User: The target is the RRM domain of eukaryotic translation initiation factor 3 subunit B from Aspergillus niger.
Target sequence: TFVVIDGLPVVPEESRQKLIKFLLRKLNTVGHTSEDAVFMPLNDKNMSEGFAFVEYETPEQAIAAVKQLHGVPLDKKHTLAVNKLMD
Starting binder, a nanobody: QVQLVESGGGLVQAGGSLRLSCAASGFTISTPLVAWYRQAPGKEREWVAAILTANGITKYADSVKGRFTISRDNAKNTVYLQMNSLKPEDTAVYYCYVRRGRQYWGQGTQVTVSA

This is the structural model for those sequences.
């Protein structure tokens, strides 16, 4: 089950893994997930696009992620926007 | 066995259109993340578009926004990439990518855009 996370900073390739690790610290408060579950692609300029898709094992974990993480600040300029899964 | 088969590539003049198909077998496409990547000669594989097939949420690379549309037909177990207003820089091998616990890649289909 996937959620989409918007509101992420646009980062170069060198910083992508670090951003994923920061994101995982928050994601793991609501369910067990790993770097392999995060889809944060780089564009043709080797920059992220300000979003990630994250796979949770269960729909309940994905619902909890939306409920607990939407609107949570990542830093001074960035706030997580976590979108609900379709039923 | 799980298979992804791309089709719809070919030679097209600049300004033209093509629709690529990614047909899945061995699993139901209605729940995974599906993406298109492309690789031009001498370049690394780059992301083009993605769709969450269950709810139809889509994302696009800036270089293709407004020109390419990713869509799905869950009844046909297929994801499409509609490519309009093609440019020579869109020339590449296009790969279908599926994530459903594991990562799966298709064999690729060649798209060539002539000036």
Residues are numbered sequentially along each chain. The structures and the binding changes are all computed, none measured: a model scores predicted interfaces. Step 1 is A35I/N55T/K59Q. Should I prioritize it when choosing which binders to make?

Advisor: In the binder, A35 (CDR1) only grazes the target's F39, while N55 (CDR2) rests against M86. K59, also CDR2, forms a salt bridge with D6 and lies along F51 and F53. No, deprioritize it; predicted binding falls, and the starting design remains the best so far. The model finds no reliable pose for the variant, so its new contacts are unknown. One plausible factor is that glutamine has no charge to pair with D6, but three swaps came together and none can be blamed alone.

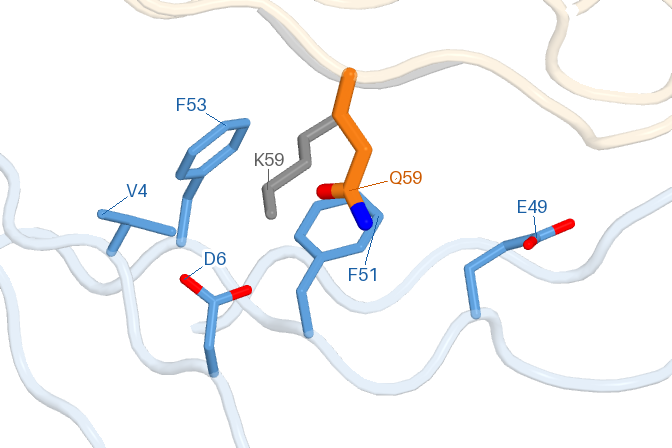
Close-up of K59Q laid onto the earlier design's pose, with the old side chain in gray, the new one in orange and target residues V4, D6, E49, F51 and F53 in blue. In every panel, a dashed line is a polar contact in that particular model; the text goes by what most predictions agree on, which may be fewer bonds.

User: Step 2 is L52F in CDR2. Which direction does binding move?

Advisor: L52 sits against two target phenylalanines, F2 and F53, on neighbouring strands. The predicted direction is downward, so L52 stays. Again the variant has no dependable pose. Phenylalanine is just as greasy but bulkier, so perhaps this version of the interface has no room for the ring.

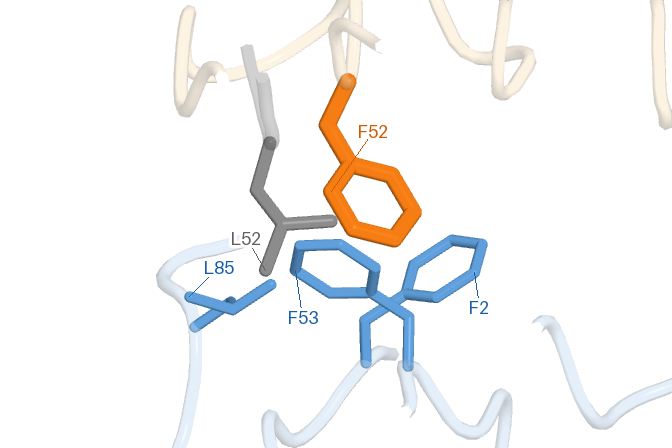
Close-up of L52F, with target residues F2, F53 and L85.

User: Step 3 is Y97Q in CDR3. What is the net effect on binding when the best design so far is altered this way?

Advisor: Y97 lays its ring against F39, a loop residue of the target. There is no net effect in the prediction, and the best design so far keeps Y97. Q97 has only a slight touch on F39, but the binder's A35, A50 and R99 all move into contact with that same phenylalanine. Those neighbours probably make up for the lost aromatic contact.

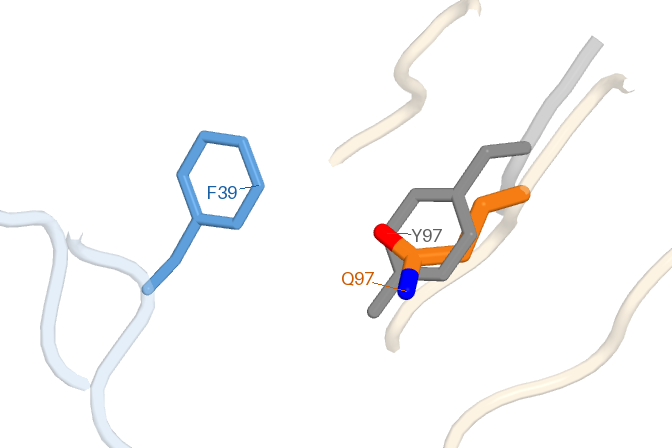
Close-up of Y97Q, with target residue F39.

User: Step 4 is A50G/N55E/R99F. How would you characterise its impact on the bound state?

Advisor: A50 (CDR2) lightly touches F39 and F53, and N55 lies against M86. R99 (CDR3) touches F2, and its side chain hydrogen-bonds to the backbone of D36. The bound state is predicted to be destabilised, so none of the three is kept. No trustworthy pose comes out. R99F does remove a side chain able to make that hydrogen bond, which may contribute, but the trio can't be untangled.

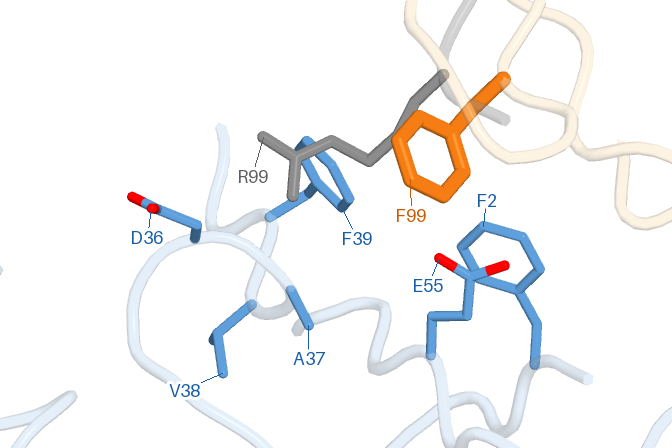
Close-up of R99F, with target residues F2, D36, A37, V38, F39 and E55.

User: Step 5 is P32H in CDR1. Does it raise, lower or preserve binding to the target?

Advisor: P32 makes only glancing contact with F2. The swap preserves predicted binding, and the best design so far is unchanged. H32 has no lasting contact with the target. Position 32 probably contributes little, so there is little to lose.

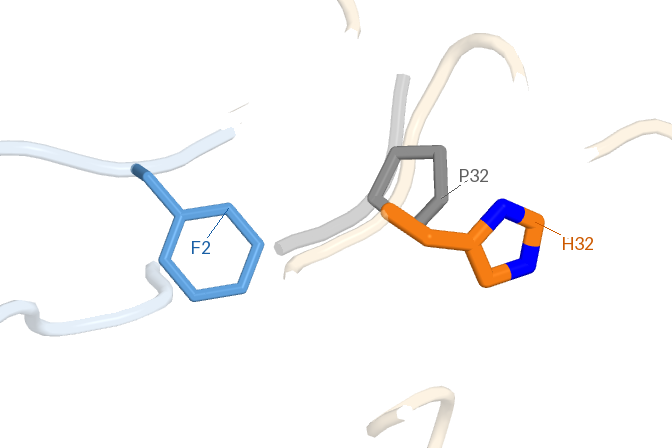
Close-up of P32H, with target residue F2.

User: Step 6 is N55Y, back in CDR2. Should I prioritize it when choosing which binders to make?

Advisor: N55 rests on M86, in the loop near the end of the target chain. There is no particular reason to; predicted binding is unchanged, and N55 stays. Y55 does spread over L85, M86 and D87, and A50 gains contact with F39. More contact without more predicted binding suggests that this edge of the interface rewards bulk poorly.

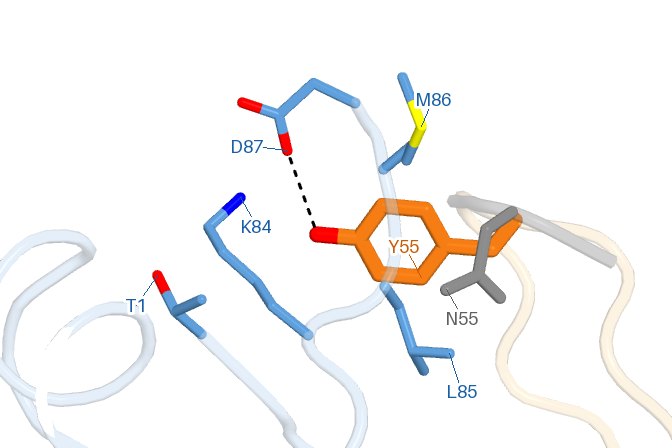
Close-up of N55Y, with target residues T1, K84, L85, M86 and D87.

User: Step 7 is I57Y/Y97Q/G101F. Which direction does binding move?

Advisor: I57 (CDR2) sits against F53, Y97 against F39, and G101 (CDR3) just reaches E55. The predicted direction is upward, and this triple becomes the best design so far. Y57 now covers both F53 and L85. F101 lies across A37, E55, Y56 and E57, and its backbone hydrogen-bonds to E55. Y97Q was neutral alone, so the gain more likely comes from the two new aromatics, which add surface where isoleucine and glycine offered less. Their shares can't be separated.

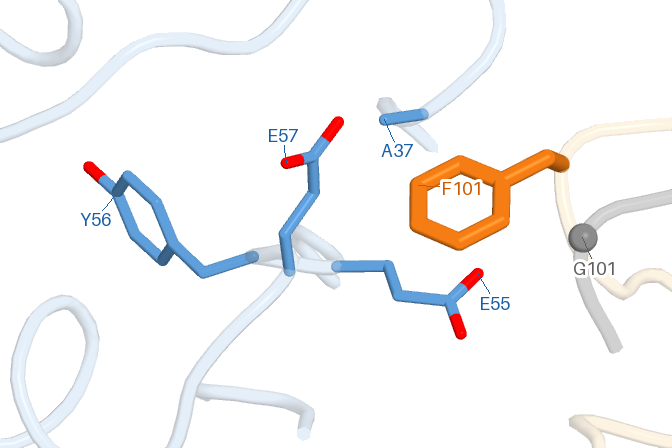
Close-up of G101F, with target residues A37, E55, Y56 and E57.

User: Step 8 is A35N/Y57M/F101I. What is the net effect on binding when the best design so far is altered this way?

Advisor: A35 now rests on F39, while Y57 and F101 make the contacts just described. The prediction is a net loss in binding, and a large one, so all three residues stay. The variant has no reliable pose. Losing two aromatic rings at once is a likely cause, though A35N also puts a polar group beside F39 and may share the blame.

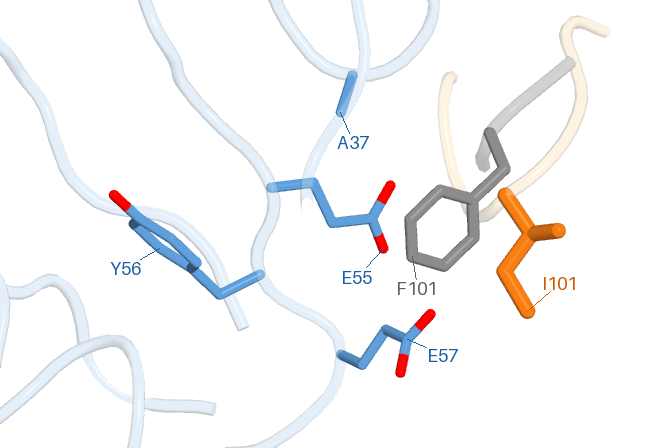
Close-up of F101I, with target residues A37, E55, Y56 and E57.

User: Step 9 is T31A/K59P/Q97L. How would you characterise its impact on the bound state?

Advisor: T31 (CDR1) and Q97 make only slight contact, with F2 and F39 respectively. K59 carries the salt bridge to D6 and lies on F51 and F53. The bound state is predicted to be strongly destabilised, and the best design so far stands. No pose can be trusted here. Proline cannot replace lysine's positive charge opposite D6, which makes K59P the natural suspect, but the step doesn't isolate it.

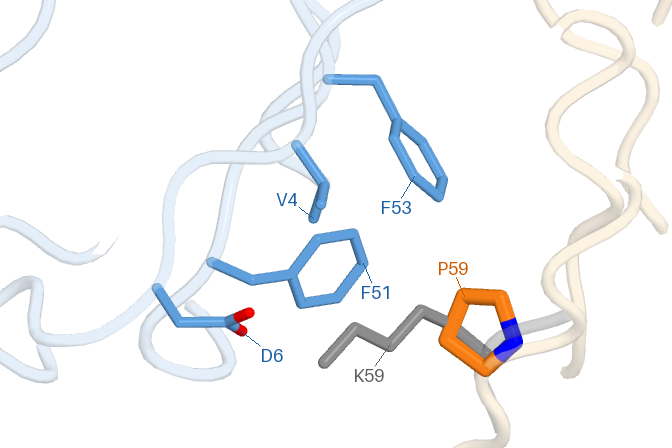
Close-up of K59P laid onto the earlier design's pose, with target residues V4, D6, F51 and F53.

User: Step 10 is A54G in CDR2. Does it raise, lower or preserve binding to the target?

Advisor: A54 has a faint contact with D87. The swap preserves predicted binding, so A54 stays in the best design so far. G54 keeps the same faint contact. Only a methyl group is lost, at a spot that was hardly engaged.

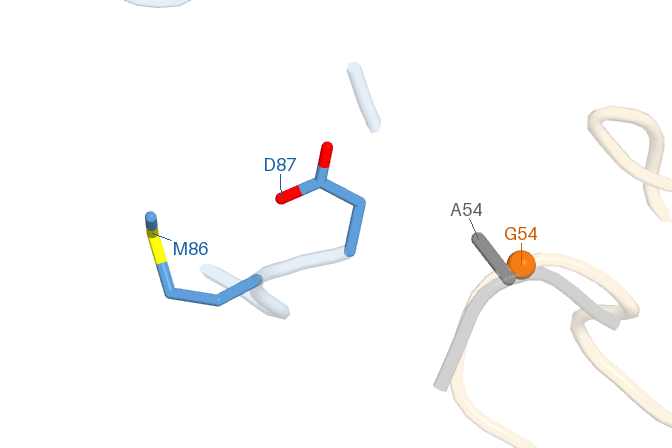
Close-up of A54G, with target residues M86 and D87.

User: Step 11 is L52M/K59Y. Should I prioritize it when choosing which binders to make?

Advisor: L52 now touches L85 as well as F2 and F53, and K59 still pairs with D6 beside F51 and F53. No, deprioritize it; predicted binding falls a long way, and both residues stay. The pose is unreliable again. Tyrosine could keep some contact with the phenylalanines but not the charge pairing with D6, a probable part of the loss. L52M came along with it, so its own effect is unknown.

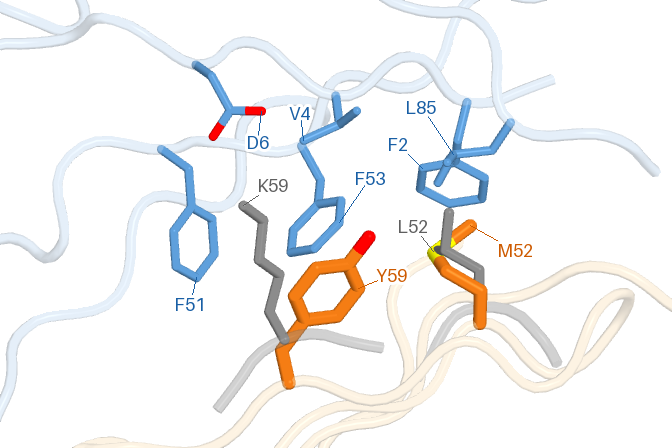
Close-up of K59Y and L52M, with target residues F2, V4, D6, F51, F53 and L85.

User: Step 12 is L52Y/A54G. Which direction does binding move?

Advisor: L52 lies on F2, F53 and L85, and A54 brushes D87. The predicted direction is upward, and the pair becomes the best design so far. Y52 stays on F2 and L85, gives up F53 and hydrogen-bonds to D87, while F101 loses its contact with A37. A54G was neutral alone on this same background, so the gain points to L52Y. Tyrosine's large aromatic ring probably suits greasy F2 and L85. L52F did poorly in the original design, so the surroundings seem to matter too.

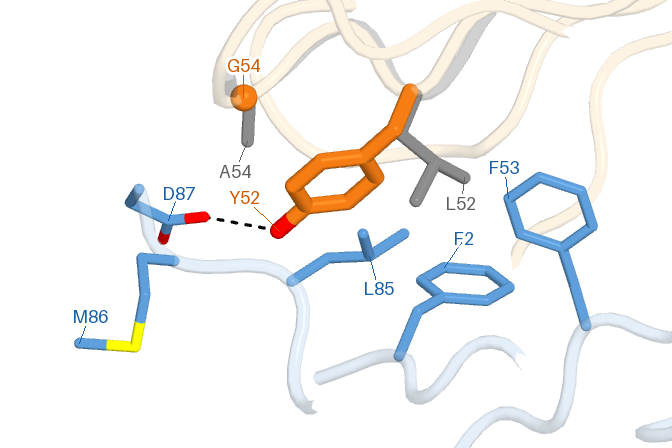
Close-up of L52Y and A54G, with target residues F2, F53, L85, M86 and D87.

User: Step 13 is R99F, this time by itself. What is the net effect on binding when the best design so far is altered this way?

Advisor: R99 now rests on F39, and its side chain hydrogen-bonds to the backbone of D36 and V38. The prediction is a net gain in binding, and F99 is carried forward. It lies against F2, A37, V38 and F39, and F101 regains A37, though Y37 and W47 of the binder let go of F39. A greasy aromatic side chain probably suits this mostly nonpolar patch better than a charged one. The same swap sat in the losing triple of step 4, but with different partners and in an earlier design.

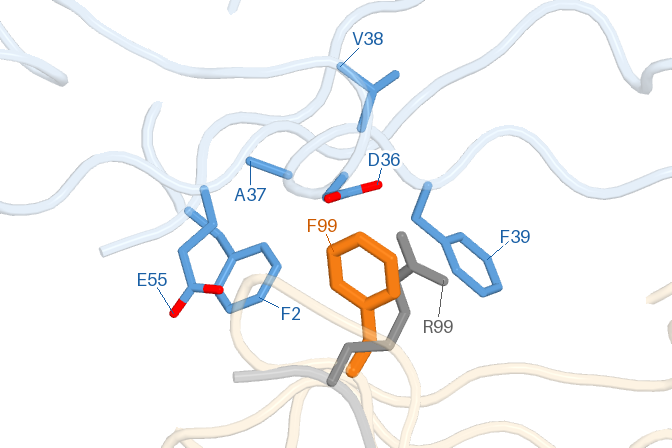
Close-up of R99F, with target residues F2, D36, A37, V38, F39 and E55.

User: Step 14 is T31N in CDR1. How would you characterise its impact on the bound state?

Advisor: T31 makes light contact with F2 and D87. The bound state is predicted to be unaltered, so T31 stays for now. N31 has the same two light contacts. One small polar side chain has replaced another, which fits the flat result.

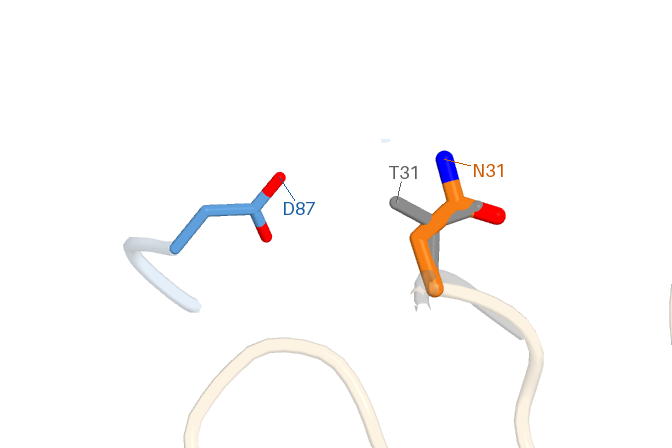
Close-up of T31N, with target residue D87.

User: Step 15 is G54R/N55F/K59R. Does it raise, lower or preserve binding to the target?

Advisor: G54 just meets D87. N55 lies on M86, and its side chain hydrogen-bonds to that residue's backbone. K59 holds D6 and touches F51 and F53. The swap lowers predicted binding sharply, and the best design so far is kept. R59 keeps the salt bridge and both phenylalanine contacts, F55 covers L85 and M86, and R54 finds no stable partner. Y52 loses its hydrogen bond to D87. These contacts don't explain so large a drop, and no single swap can be singled out.

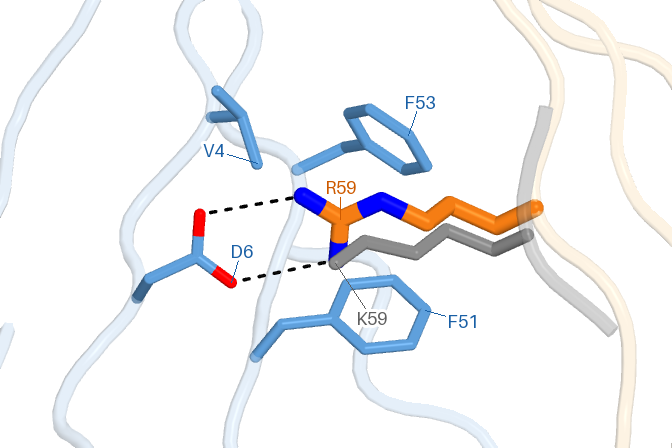
Close-up of K59R, with target residues V4, D6, F51 and F53.

User: Step 16 is T31N/L33I/N55G. Should I prioritize it when choosing which binders to make?

Advisor: T31 lightly touches F2 and D87. L33 (CDR1) sits among F2, F39 and F53, and N55 has its contact and hydrogen bond at M86. Yes, prioritize it; predicted binding rises, and all three swaps join the best design so far. Yet I33 keeps only F2 and F53, G55 just skims M86 and D87, and K59 loses F53. The contacts shrink, so they don't explain the gain. T31N was neutral alone on this background, which leaves L33I and N55G, alone or together, as the likelier source.

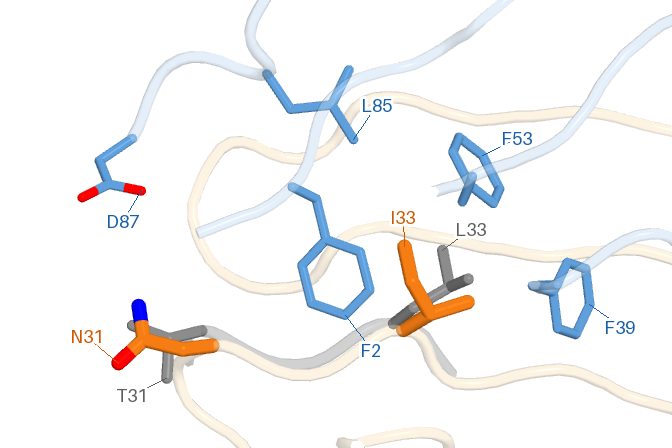
Close-up of L33I and T31N, with target residues F2, F39, F53, L85 and D87.

User: Step 17 is Y52F. Which direction does binding move?

Advisor: Y52 lies on F2 and L85 and hydrogen-bonds to D87. Nowhere; predicted binding stays flat, and Y52 remains. F52 loses the hydrogen bond but still covers F2 and L85, and now touches D87 as well. That suggests the ring matters more here than the hydroxyl.

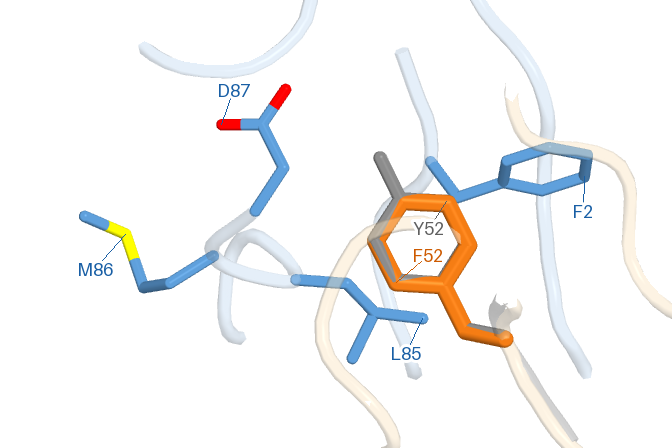
Close-up of Y52F, with target residues F2, L85, M86 and D87.

User: Step 18 is N31I/G54T/K59I. What is the net effect on binding when the best design so far is altered this way?

Advisor: N31 lightly touches F2 and D87, G54 skims M86 and D87, and K59 pairs with D6 while resting on F51. The prediction is a large net loss in binding, and the swaps are dropped. I59 still touches F51 but has no charge for D6, I31 loses steady contact, and T54 presses on D87. Y57 also lets go of V4, and F101 of A37. The missing salt bridge is a reasonable suspect, though the three swaps came together.

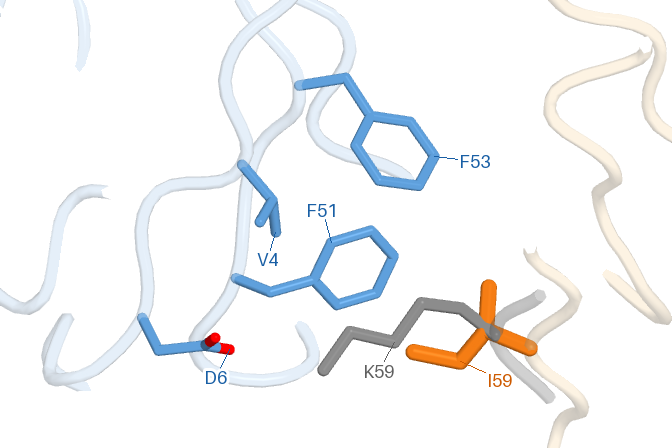
Close-up of K59I, with target residues V4, D6, F51 and F53.

User: Which design is the best overall, then?

Advisor: The one from step 16, predicted to bind far better than the starting design. It carries T31N, L33I, L52Y, A54G, N55G, I57Y, Y97Q, R99F and G101F.
Final design: QVQLVESGGGLVQAGGSLRLSCAASGFTISNPIVAWYRQAPGKEREWVAAIYTGGGYTKYADSVKGRFTISRDNAKNTVYLQMNSLKPEDTAVYYCQVFRFRQYWGQGTQVTVSA

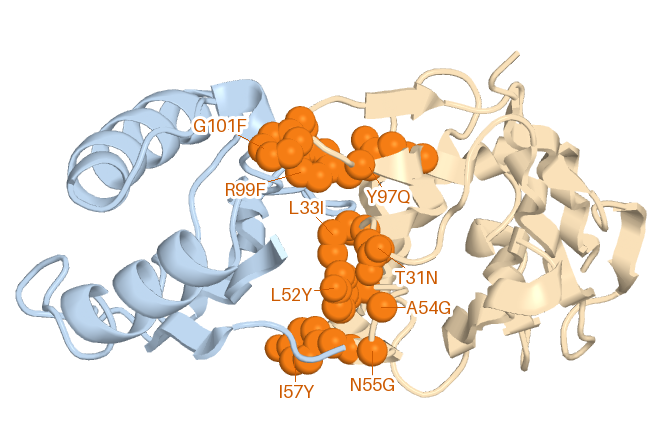
The whole final complex, with the target in pale blue, the binder in pale orange and the side chains that differ from the start as orange spheres.

User: What does this target want from a binder?

Advisor: The predictions favor greasy, mostly aromatic side chains over the target's exposed nonpolar patches. At 99, phenylalanine covers F2, A37, V38 and F39, and the gain from that swap was isolated, though only in the later design. At 101, phenylalanine reaches A37, E55, Y56 and E57, and at 57, tyrosine spans V4, F53 and L85. Those two arrived together, and losing both coincided with a large drop. At 52, an aromatic ring on F2 and L85 is favored in the later design, with or without the hydroxyl, but phenylalanine there hurt the original.

Keep K59, which pairs with D6. Glutamine, proline, tyrosine, isoleucine and even arginine all appeared in losing combinations. Arginine kept the salt bridge, so charge alone may not be enough, and none of these was tested by itself. R100 also pairs with E55 in the final model, but it was never varied.

Keep 35 small: isoleucine and asparagine there both came in losing groups. Isoleucine at 33 and glycine at 55 arrived with a gain that can't be divided between them. Near M86 and D87, extra bulk at 55 earned nothing on its own, and larger residues at 54 appeared only in losing sets. Positions 31, 32 and 97 tolerated single swaps, so they look like poor places to seek gains.

Finally, avoid adding negative charge near this acidic surface. The binder's E44, E46 and D62 already sit close to the target's E13, D44 and E49. Changing them is untested, but plain charge chemistry makes them sensible places to look next.